# Swapping residues on a minibinder for a short-chain dehydrogenase

The surface covered on this Actinomycetota short-chain dehydrogenase consisted mostly of loops, with hydrophobic patches, exposed backbone and several basic side chains. The binder was a 68-residue miniprotein. All structures and outcomes here came from computation, not laboratory measurement.

Target sequence: MSGAVIIGAGPGIGQAVARRFAREGLPIALIARSDRTLRAAAEAVAPSGVPVVTLKADSTDQAGLNVALDGVVREHGVPDVVVYNAAIIQADAPGELSVRGHMEAWAVNVVGALNAAAHLAPAMAARGNGTILITGGMPEPKPRYVSLSLGKAGVRTLVRLLDQEYGPAGVHVASVTVAGPVAPGTDFDPDDIAEHYWHLHTQPRHQWTGEALHARESSSAGSSSATGRAAEGEQGQRDEDRDQRQ

Starting binder: GKDEWERRLDRILELGKSDDPADRRELRRLLGLDPDSDDEEELAASVDVDGRNSKDPSKRKARLYDWF

The predicted pose of the binder on its target:
């Protein structure tokens, strides 16, 4: 058991996922842009007593991220699971954000995940196992959040591309689509959301899914909402459109 | 109409632009940080504000990092 690396180890989902994997005994590597963020995340994990390493990197600086990931490999080995949780969230109606602003958002929201996967997935594939999880969102696009909507759609496509490349070699690639505002004590409690990451990581190969959906648990009659415990909905054992299961 | 996600994120981003101590306290609460903290570097790691030198908060732009 080589451990988990969490890229974007912020106070919400990032720390919750780190605690969740640490509770299972995995060594934890934490990557973030700020020493302050890393210190808080390390403190959140410390009660579990597992080995913890912190590495400062900006996920859009490919060389810097690669150095940090090499550090994880030296300290803990090739990770069992990589979680990419870094994101930029900003309000931008169409045309409001500059081209440069869009490129910055795309770099964090999509390309950073691609860079992390490209660095670690070959060794996972050579080993014949590993898990790559990317925090998703925006199951429907929002016109006042164009850059985030584009980025989270890009994540869904990236997951498919990485699965096509590394899935045959035993690497499970998936996203966790968070369909509401992250907040403790609500339907979007980061500790509840983190359960999807553990569930996806522990799925046996014949049950692999590419996306877990965490949606509002509305009590409204007739509402069709995924819970924090179910991602792919009620597909049943057999379905003509789903016969392509591996 | 705005859904719950939009209302919460719009609120967080608007609070990020404010210098009012009560707004900073509420922002920390919404981000899951200690509302009684005065550690502004911790808050700045989560919420970046362009144009903070402007005396008019409406001319500032806030971005939220890694909060998902």
């Amino acid at each position: 058991m080589s451990g988990a690396v969490i890229i974007g180890a912020g106070p919400g989902i990032g720390q919750a996922v780190a605690r969740r994997f640490a509770r299972e005994g995995l060594p934890i590597a934490l990557i973030a842009r700020s020493d302050r963020t890393l210190r808080a995340a390390a403190e959140a994990v410390a009660p579990s007593g597992v080995p913890v390493v912190t590495l400062k990197a900006d996920s859009t600086d490919q060389a810097g991220l690669n150095v940090a990931l090499d550090g994880v490999v030296r300290e803990h080995g090739v990770p069992d699971v990589v979680v990419y949780n870094a994101a930029i969230i900003q309000a931008d109606a169409p045309g409001e954000l500059s081209v440069r602003g869009h490129m910055e958002a795309w770099a964090v929201n999509v390309v950073g995940a691609l860079n992390a996967a490209a660095h670690l997935a070959p060794a996972m594939a050579a080993r014949g196992n590993g898990t790559i999880l990317i925090t998703g969102g925006m199951p429907e696009p929002k016109p006042r959040y164009v850059s985030l909507s584009l980025g989270k759609a890009g994540v869904r496509t990236l997951v498919r591309l990485l699965d096509q490349e590394y899935g045959p070699a035993g690497v499970h690639v998936a996203s966790v689509t968070v369909a509401g505002p992250v907040a403790p004590g609500t339907d979007f409690d980061p500790d509840d959301i983190a359960e999807h990451y553990w569930h996806l990581h522990t799925q046996p190969r014949h049950q692999w899914t590419g996306e877990a959906l965490h949606a509002r648990e509305s009590s409204s009659a007739g509402s069709s909402s995924a819970t924090g415990r179910a991602a792919e909905g009620e597909q049943g054992q057999r379905d003509e459109d789903r016969d392509q299961r591996q | 109409g705005k859904d719950e996600w939009e209302r919460r994120l719009d609120r967080i981003l608007e609070l990020g632009k404010s210098d009012d101590p009560a707004d900073r306290r509420e922002l920390r609460r919404l981000l899951g940080l200690d509302p009684d903290s005065d550690d502004e570097e911790e808050l700045a790691a989560s919420v970046d504000v362009d144009g903070r030198n402007s005396k008019d908060p409406s001319k500032r732009k806030a971005r939220l990092y890694d909060w998902f």

A script chose the swaps, and each design was built on and compared with the best so far, called the working design. Swapped positions always belong to the binder, and the residues they touched belong to the target.

## F68 to Q

The first swap was F to Q at position 68, where the terminal phenylalanine had rested against target I89, T135, L148 and K152. It was predicted to strengthen binding and was kept.

Glutamine touched A87 and hydrogen bonded to I13, N85 and K152, partly through its own backbone. This site probably offered polar partners that an aromatic ring had left unused.

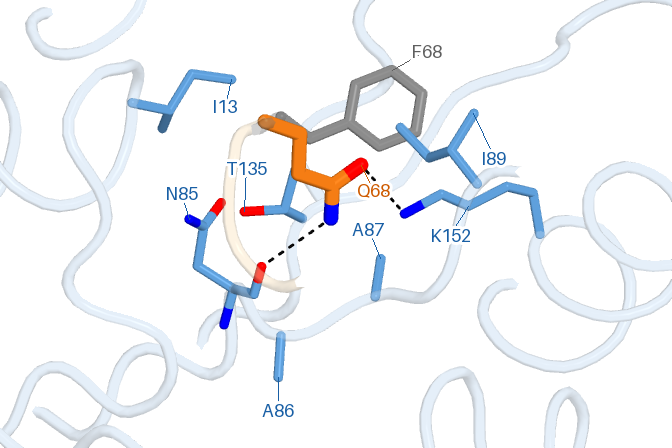
F (gray) to Q (orange) at position 68, with target residues including I13, N85 and K152 in blue. Dashes in these pictures mark polar contacts in a single prediction; the text goes by what most predictions agree on, which may be fewer bonds.

## D39 to E

D to E at position 39 lengthened a loop residue that lay against target R36 and formed a salt bridge with it. Predicted binding was weaker. Glutamate kept the bridge but lost the packing, suggesting that the shorter acid fitted more snugly.

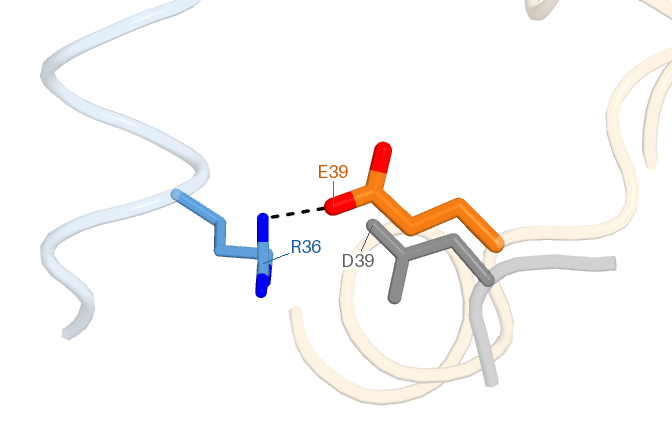
D to E at position 39, beside target R36.

## E6 to D

In the first helix, E to D at position 6 shortened a side chain that touched target Y145. The result was a large predicted loss.

Aspartate paired with target K142 instead. Binder D10 lost its backbone hydrogen bond to Y145, L13 left that same ring, and W5 left target I89, so the helix may have shifted.

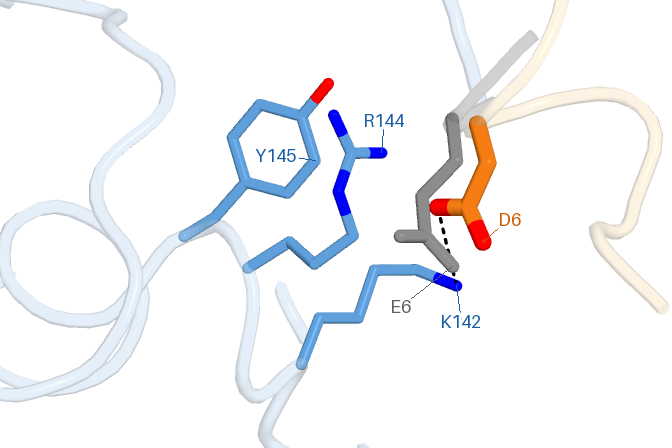
E to D at position 6, with target K142, R144 and Y145.

## D3 to E, E4 to R, A45 to F, Q68 to E

This design combined D to E at position 3, E to R at 4, A to F at 45 and Q to E at 68. The old acids had paired with target K142 and R216, alanine had grazed S34 and T37, and glutamine had supplied the terminal hydrogen bonds.

Predicted binding was far weaker, and the binder could not be placed reliably. Charge reversal near R216 and loss of the glutamine amide were both plausible causes, but neither was isolated.

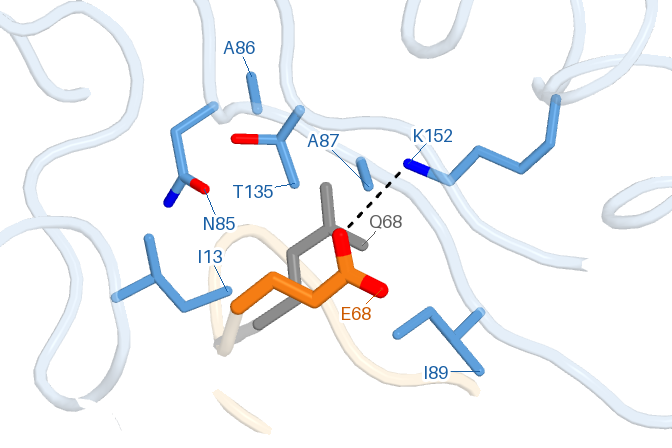
Q to E at position 68, with target residues including I13, N85 and K152.

## K61 to V, R63 to A

K to V at position 61 and R to A at 63 altered the binder's second strand. Lysine had hydrogen bonded to the backbone of target A91, while arginine had lain along I88 and Q90 and paired with E104.

Together they were predicted to diminish binding. Valine made no lasting contact and alanine only faint ones, so the lost polar links were the likely cost.

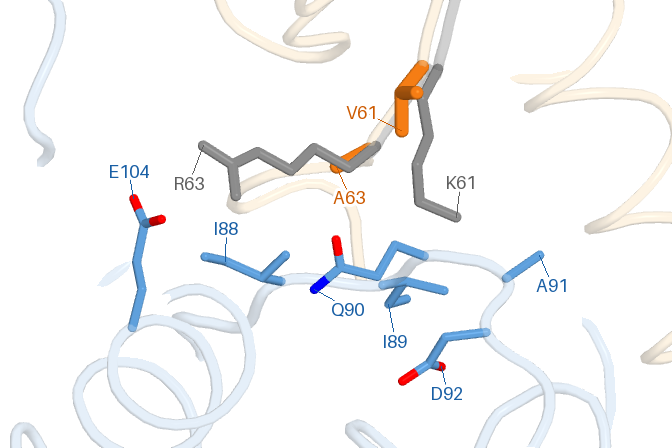
K to V at position 61 and R to A at 63, near target I88, Q90, A91 and E104.

## L64 to M

L to M at position 64 changed a strand residue that met target I89 through both packing and a backbone hydrogen bond. Predicted binding weakened. Methionine preserved both interactions, and although binder W5 lost touch with I89, the local contacts did not explain the result.

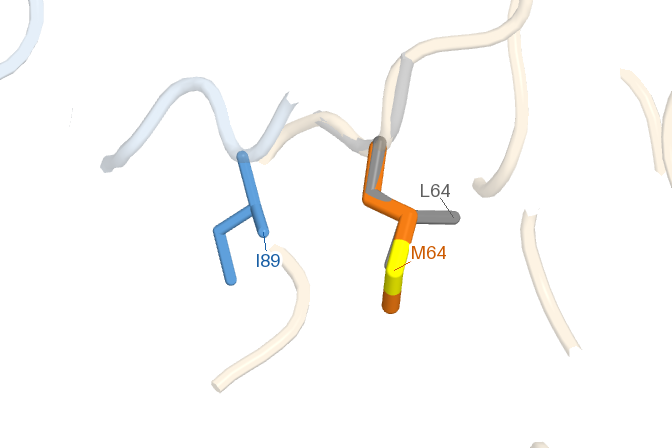
L to M at position 64, beside target I89.

## E41 to W, R63 to F

Two aromatics arrived with E to W at position 41 and R to F at 63, replacing the salt-bridge partners of target R36 and E104, respectively. The pair was predicted to weaken binding sharply.

Tryptophan still leaned on R36 and phenylalanine on I88, but both bridges were gone. Packing apparently could not replace charge pairing.

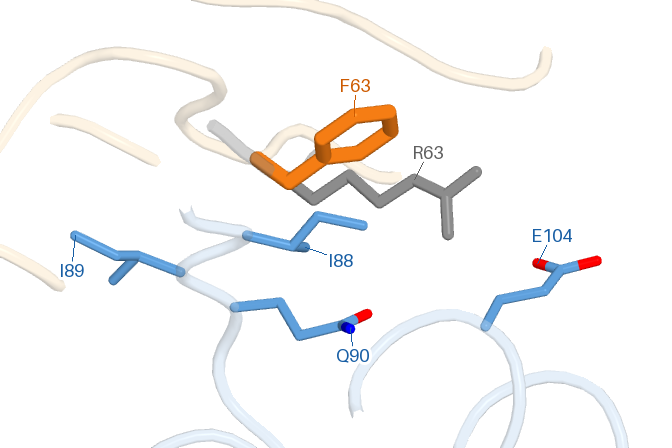
R to F at position 63, with target I88, I89, Q90 and E104.

## E41 to W

E to W at position 41 was then tried alone, again replacing an acid paired with target R36. It too brought a large predicted loss.

The ring touched R36 without offering a negative charge, which probably accounted for the drop. This swap was sufficient for a large loss, leaving the effect of phenylalanine at 63 unresolved.

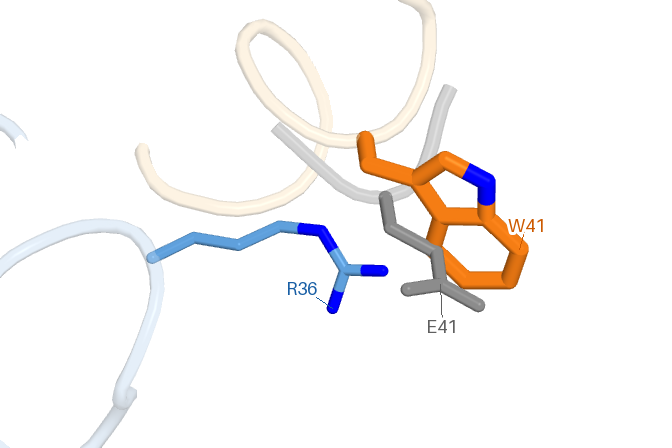
E to W at position 41, beside target R36.

## E4 to L, E42 to A, A45 to M, K61 to E

Next came E to L at position 4, E to A at 42, A to M at 45 and K to E at 61. Binder E4 had contacted target P181 and R216, and K61 had bonded to A91. The other two had only brushed the region around R36.

Predicted binding was weaker. Leucine retained P181, alanine met R36 and methionine reached S34, but this packing seemingly failed to repay the lost R216 salt bridge and A91 hydrogen bond.

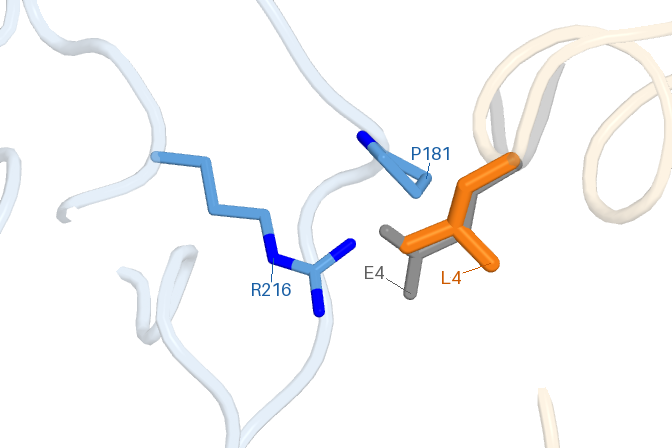
E to L at position 4, with target P181 and R216.

## D3 to A, A45 to R

D to A at position 3 replaced the partner of target K142, and A to R at 45 enlarged a residue lying just within reach of S34 and T37.

The predicted loss was large, with no dependable model of the complex. Removing an acid and adding a bulky cation near target R36 could each have suited this basic surface poorly.

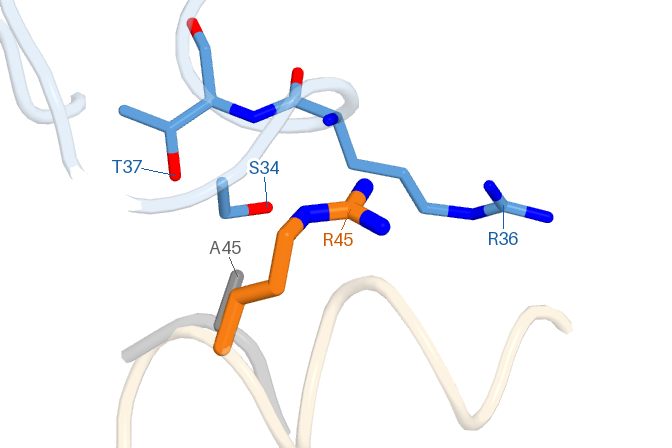
A to R at position 45, overlaid on the earlier design's pose, with target S34, R36 and T37.

## W5 to V

W to V at position 5 shrank a side chain nestled among target I89, M138, K142, Y145, L148, G180 and P181. The swap was predicted to diminish binding.

Valine reached only G180. Binder R8 and W67 gained contacts elsewhere, but these apparently did not make up for the broad surface of the indole ring.

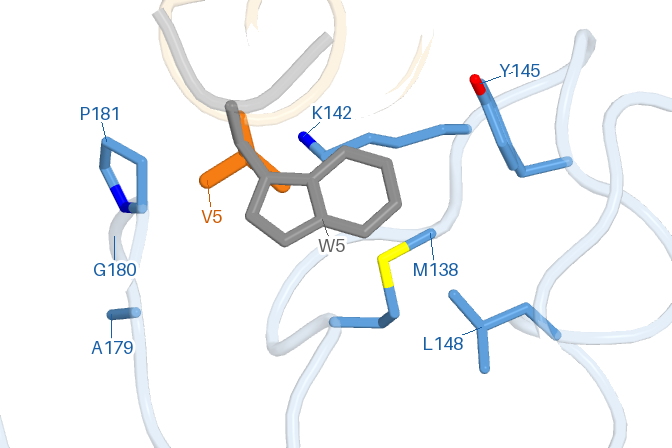
W to V at position 5, with target residues including M138, Y145, G180 and P181.

## Y65 to V

The working design still carried only the glutamine swap when Y to V at position 65 was tried. Tyrosine had touched target R33 and I88 and hydrogen bonded to E104. Predicted binding was stronger, and valine was carried forward.

It merely skimmed R33 and A87. Binder D66 lost contacts with target G8, A86 and A87, while binder W67 gained P11 and I89. The smaller residue may have let the tail settle differently.

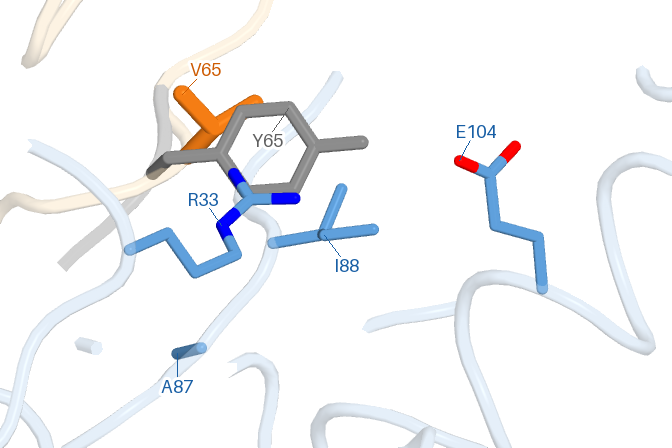
Y to V at position 65, with target R33, A87, I88 and E104.

## R8 to H, L9 to V, I12 to M, K55 to P

This design made R to H at position 8, L to V at 9, I to M at 12 and K to P at 55. Arginine had touched target P181 and leucine I89 and Y145, while the others had no persistent partner. The set was predicted to boost binding and joined the working design.

Histidine kept P181, valine kept only Y145, and positions 12 and 55 stayed off the interface. Binder D66 gained a salt bridge to target R33, but the contacts did not reveal which swap helped.

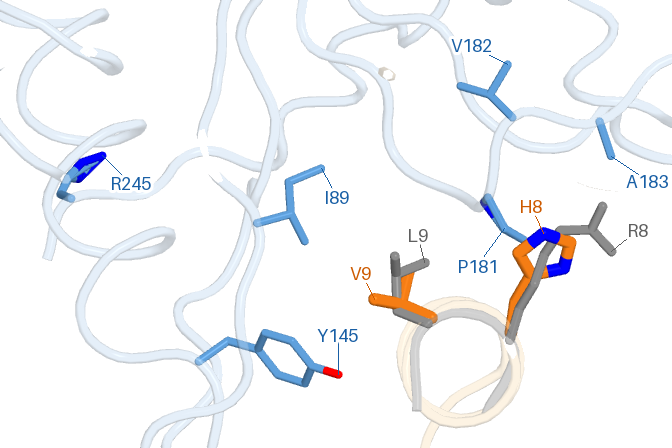
R to H at position 8 and L to V at 9, near target I89, Y145 and P181.

## D3 to E, K61 to R, R63 to H, L64 to F

D to E at position 3 accompanied K to R at 61, R to H at 63 and L to F at 64. Their main target partners had been K142, A91, E104 and I89, respectively. Predicted binding fell steeply.

Both salt bridges and the A91 hydrogen bond disappeared, and phenylalanine held I89 only through the backbone. Since two of the swaps preserved charge yet lost their links, side-chain geometry probably mattered too.

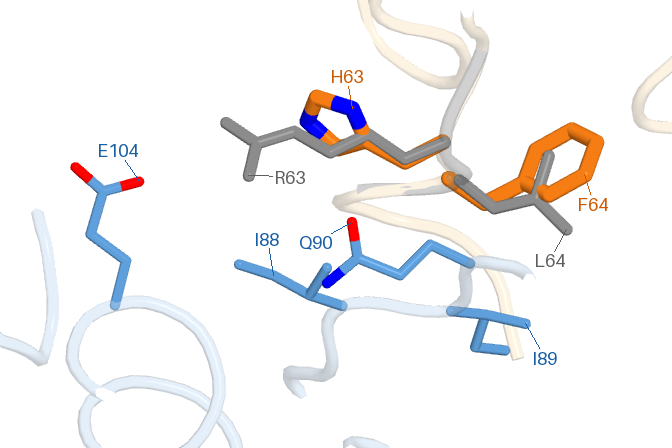
R to H at position 63 and L to F at 64, with target I88, I89, Q90 and E104.

## E4 to P, D10 to P, L31 to E, E42 to D

The swaps here were E to P at position 4, D to P at 10, L to E at 31 and E to D at 42. Binder E4 had engaged target P181 and R216, and D10 had bonded to R144 and Y145. The other two had made only glancing contacts.

Binding was predicted to be much weaker, and no trustworthy pose emerged. Proline lacks the backbone NH used in helical hydrogen bonds, so the first helix may have been distorted as well as losing two acids.

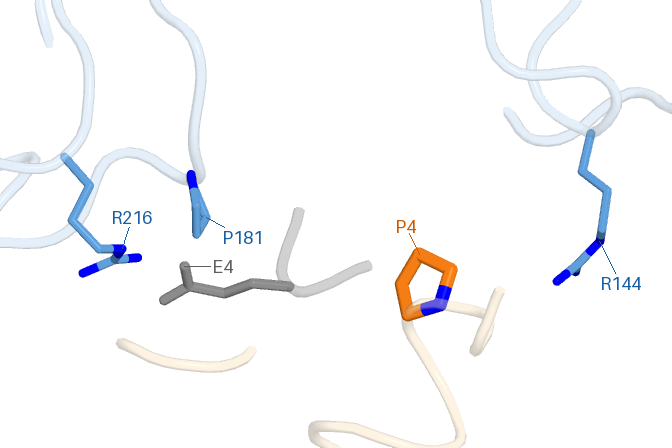
E to P at position 4, overlaid on the earlier design's pose, with target R144, P181 and R216.

## S46 to L, S54 to D

S to L at position 46 replaced a serine that scarcely reached target P11, and S to D at 54 replaced one with no regular contact. This gave a predicted gain, and both were kept.

Leucine settled against P11, and binder W67 gained packing and a backbone hydrogen bond with target G12. Aspartate stayed off the interface. Covering the nonpolar proline ring was a plausible reason, though leucine was never tested alone.

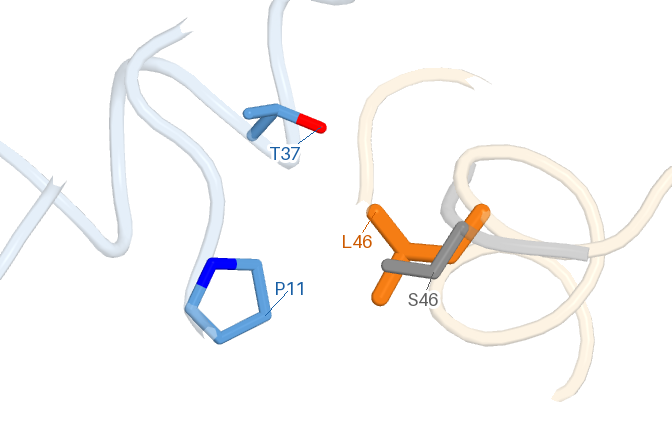
S to L at position 46, with target P11 and T37.

## V9 to W

V to W at position 9 enlarged a residue that touched only target Y145. It was predicted to weaken binding.

The new ring reached I89, M138, Y145 and L148, but binder W5 gave up I89 and Y145 and picked up P139 and A179. The two tryptophans probably competed for one patch.

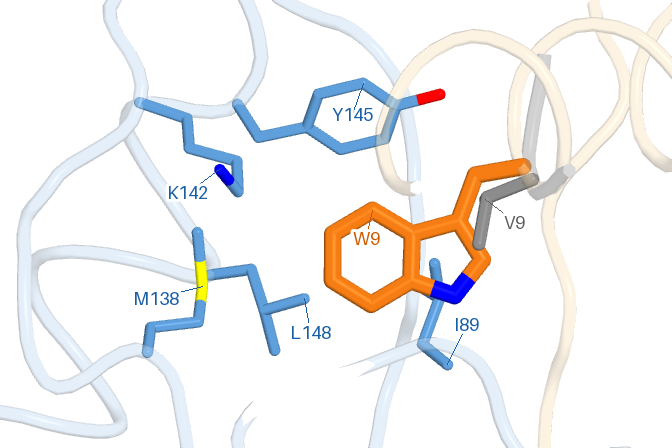
V to W at position 9, with target I89, M138, K142, Y145 and L148.

## D10 to L, E41 to D, A45 to L, V65 to I

D to L at position 10 came with E to D at 41, A to L at 45 and V to I at 65. The acids had bonded to target Y145 and R36, respectively, while alanine and valine had made only light contact. A large predicted loss followed.

Binder L45 now lay against target S34 and R36, and I65 against I88. However, the Y145 hydrogen bond and position 41's salt bridge vanished, which likely outweighed the added packing.

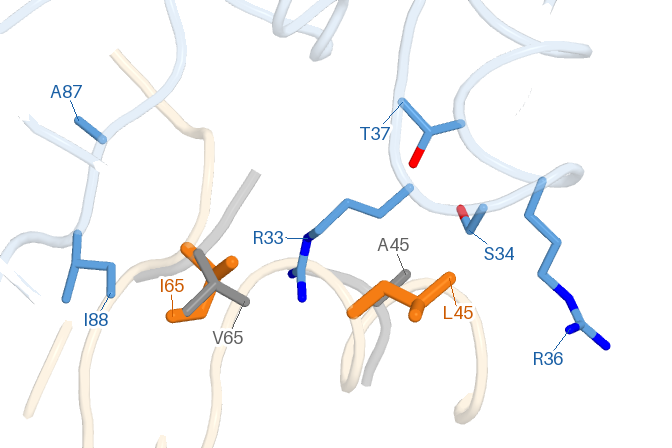
A to L at position 45 and V to I at 65, near target R33, S34, R36 and I88.

## What the predictions favored

The best design was the one completed by L46 and D54, which also carried H8, V9, M12, P55, V65 and Q68. Its predicted binding was far stronger than the starting binder's, and its interface was modelled with confidence.

Final binder: GKDEWERHVDRMLELGKSDDPADRRELRRLLGLDPDSDDEEELAALVDVDGRNDPDPSKRKARLVDWQ

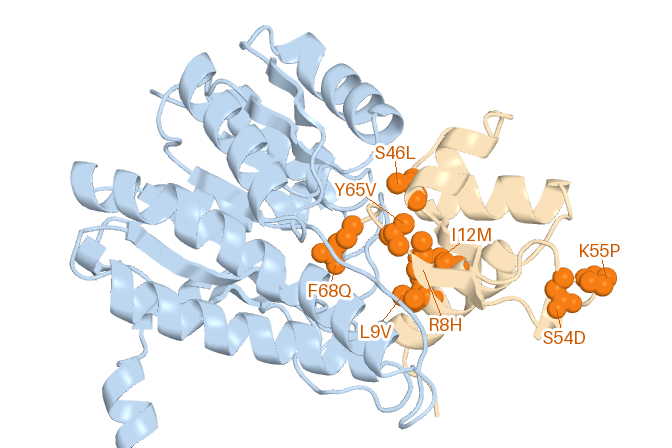
The final complex, with the target in pale blue, the binder in pale orange and side chains that differ from the start as orange spheres.

The predictions favored a large aromatic at binder position 5, spanning the target patch around M138, Y145 and P181, with a smaller neighbor at 9. In the tail, they preferred leucine to methionine at 64, valine to tyrosine at 65 and glutamine to phenylalanine at 68. The last two residues' backbones bonded to target G12 through G14, while binder L46 covered target P11.

Around these contacts, they favored charged residues of suitable reach, most clearly binder D39 and E41 against target R36, and glutamate over aspartate at 6. Evidence from combined swaps also supported keeping binder D3, E4, D10, K61 and R63, facing target K142, R216, Y145, A91 and E104, respectively.

The changes to avoid were trading salt bridges for hydrophobic bulk and shrinking or crowding W5. Prolines in the first helix and large residues at 45 also accompanied predicted losses, though only alongside other swaps.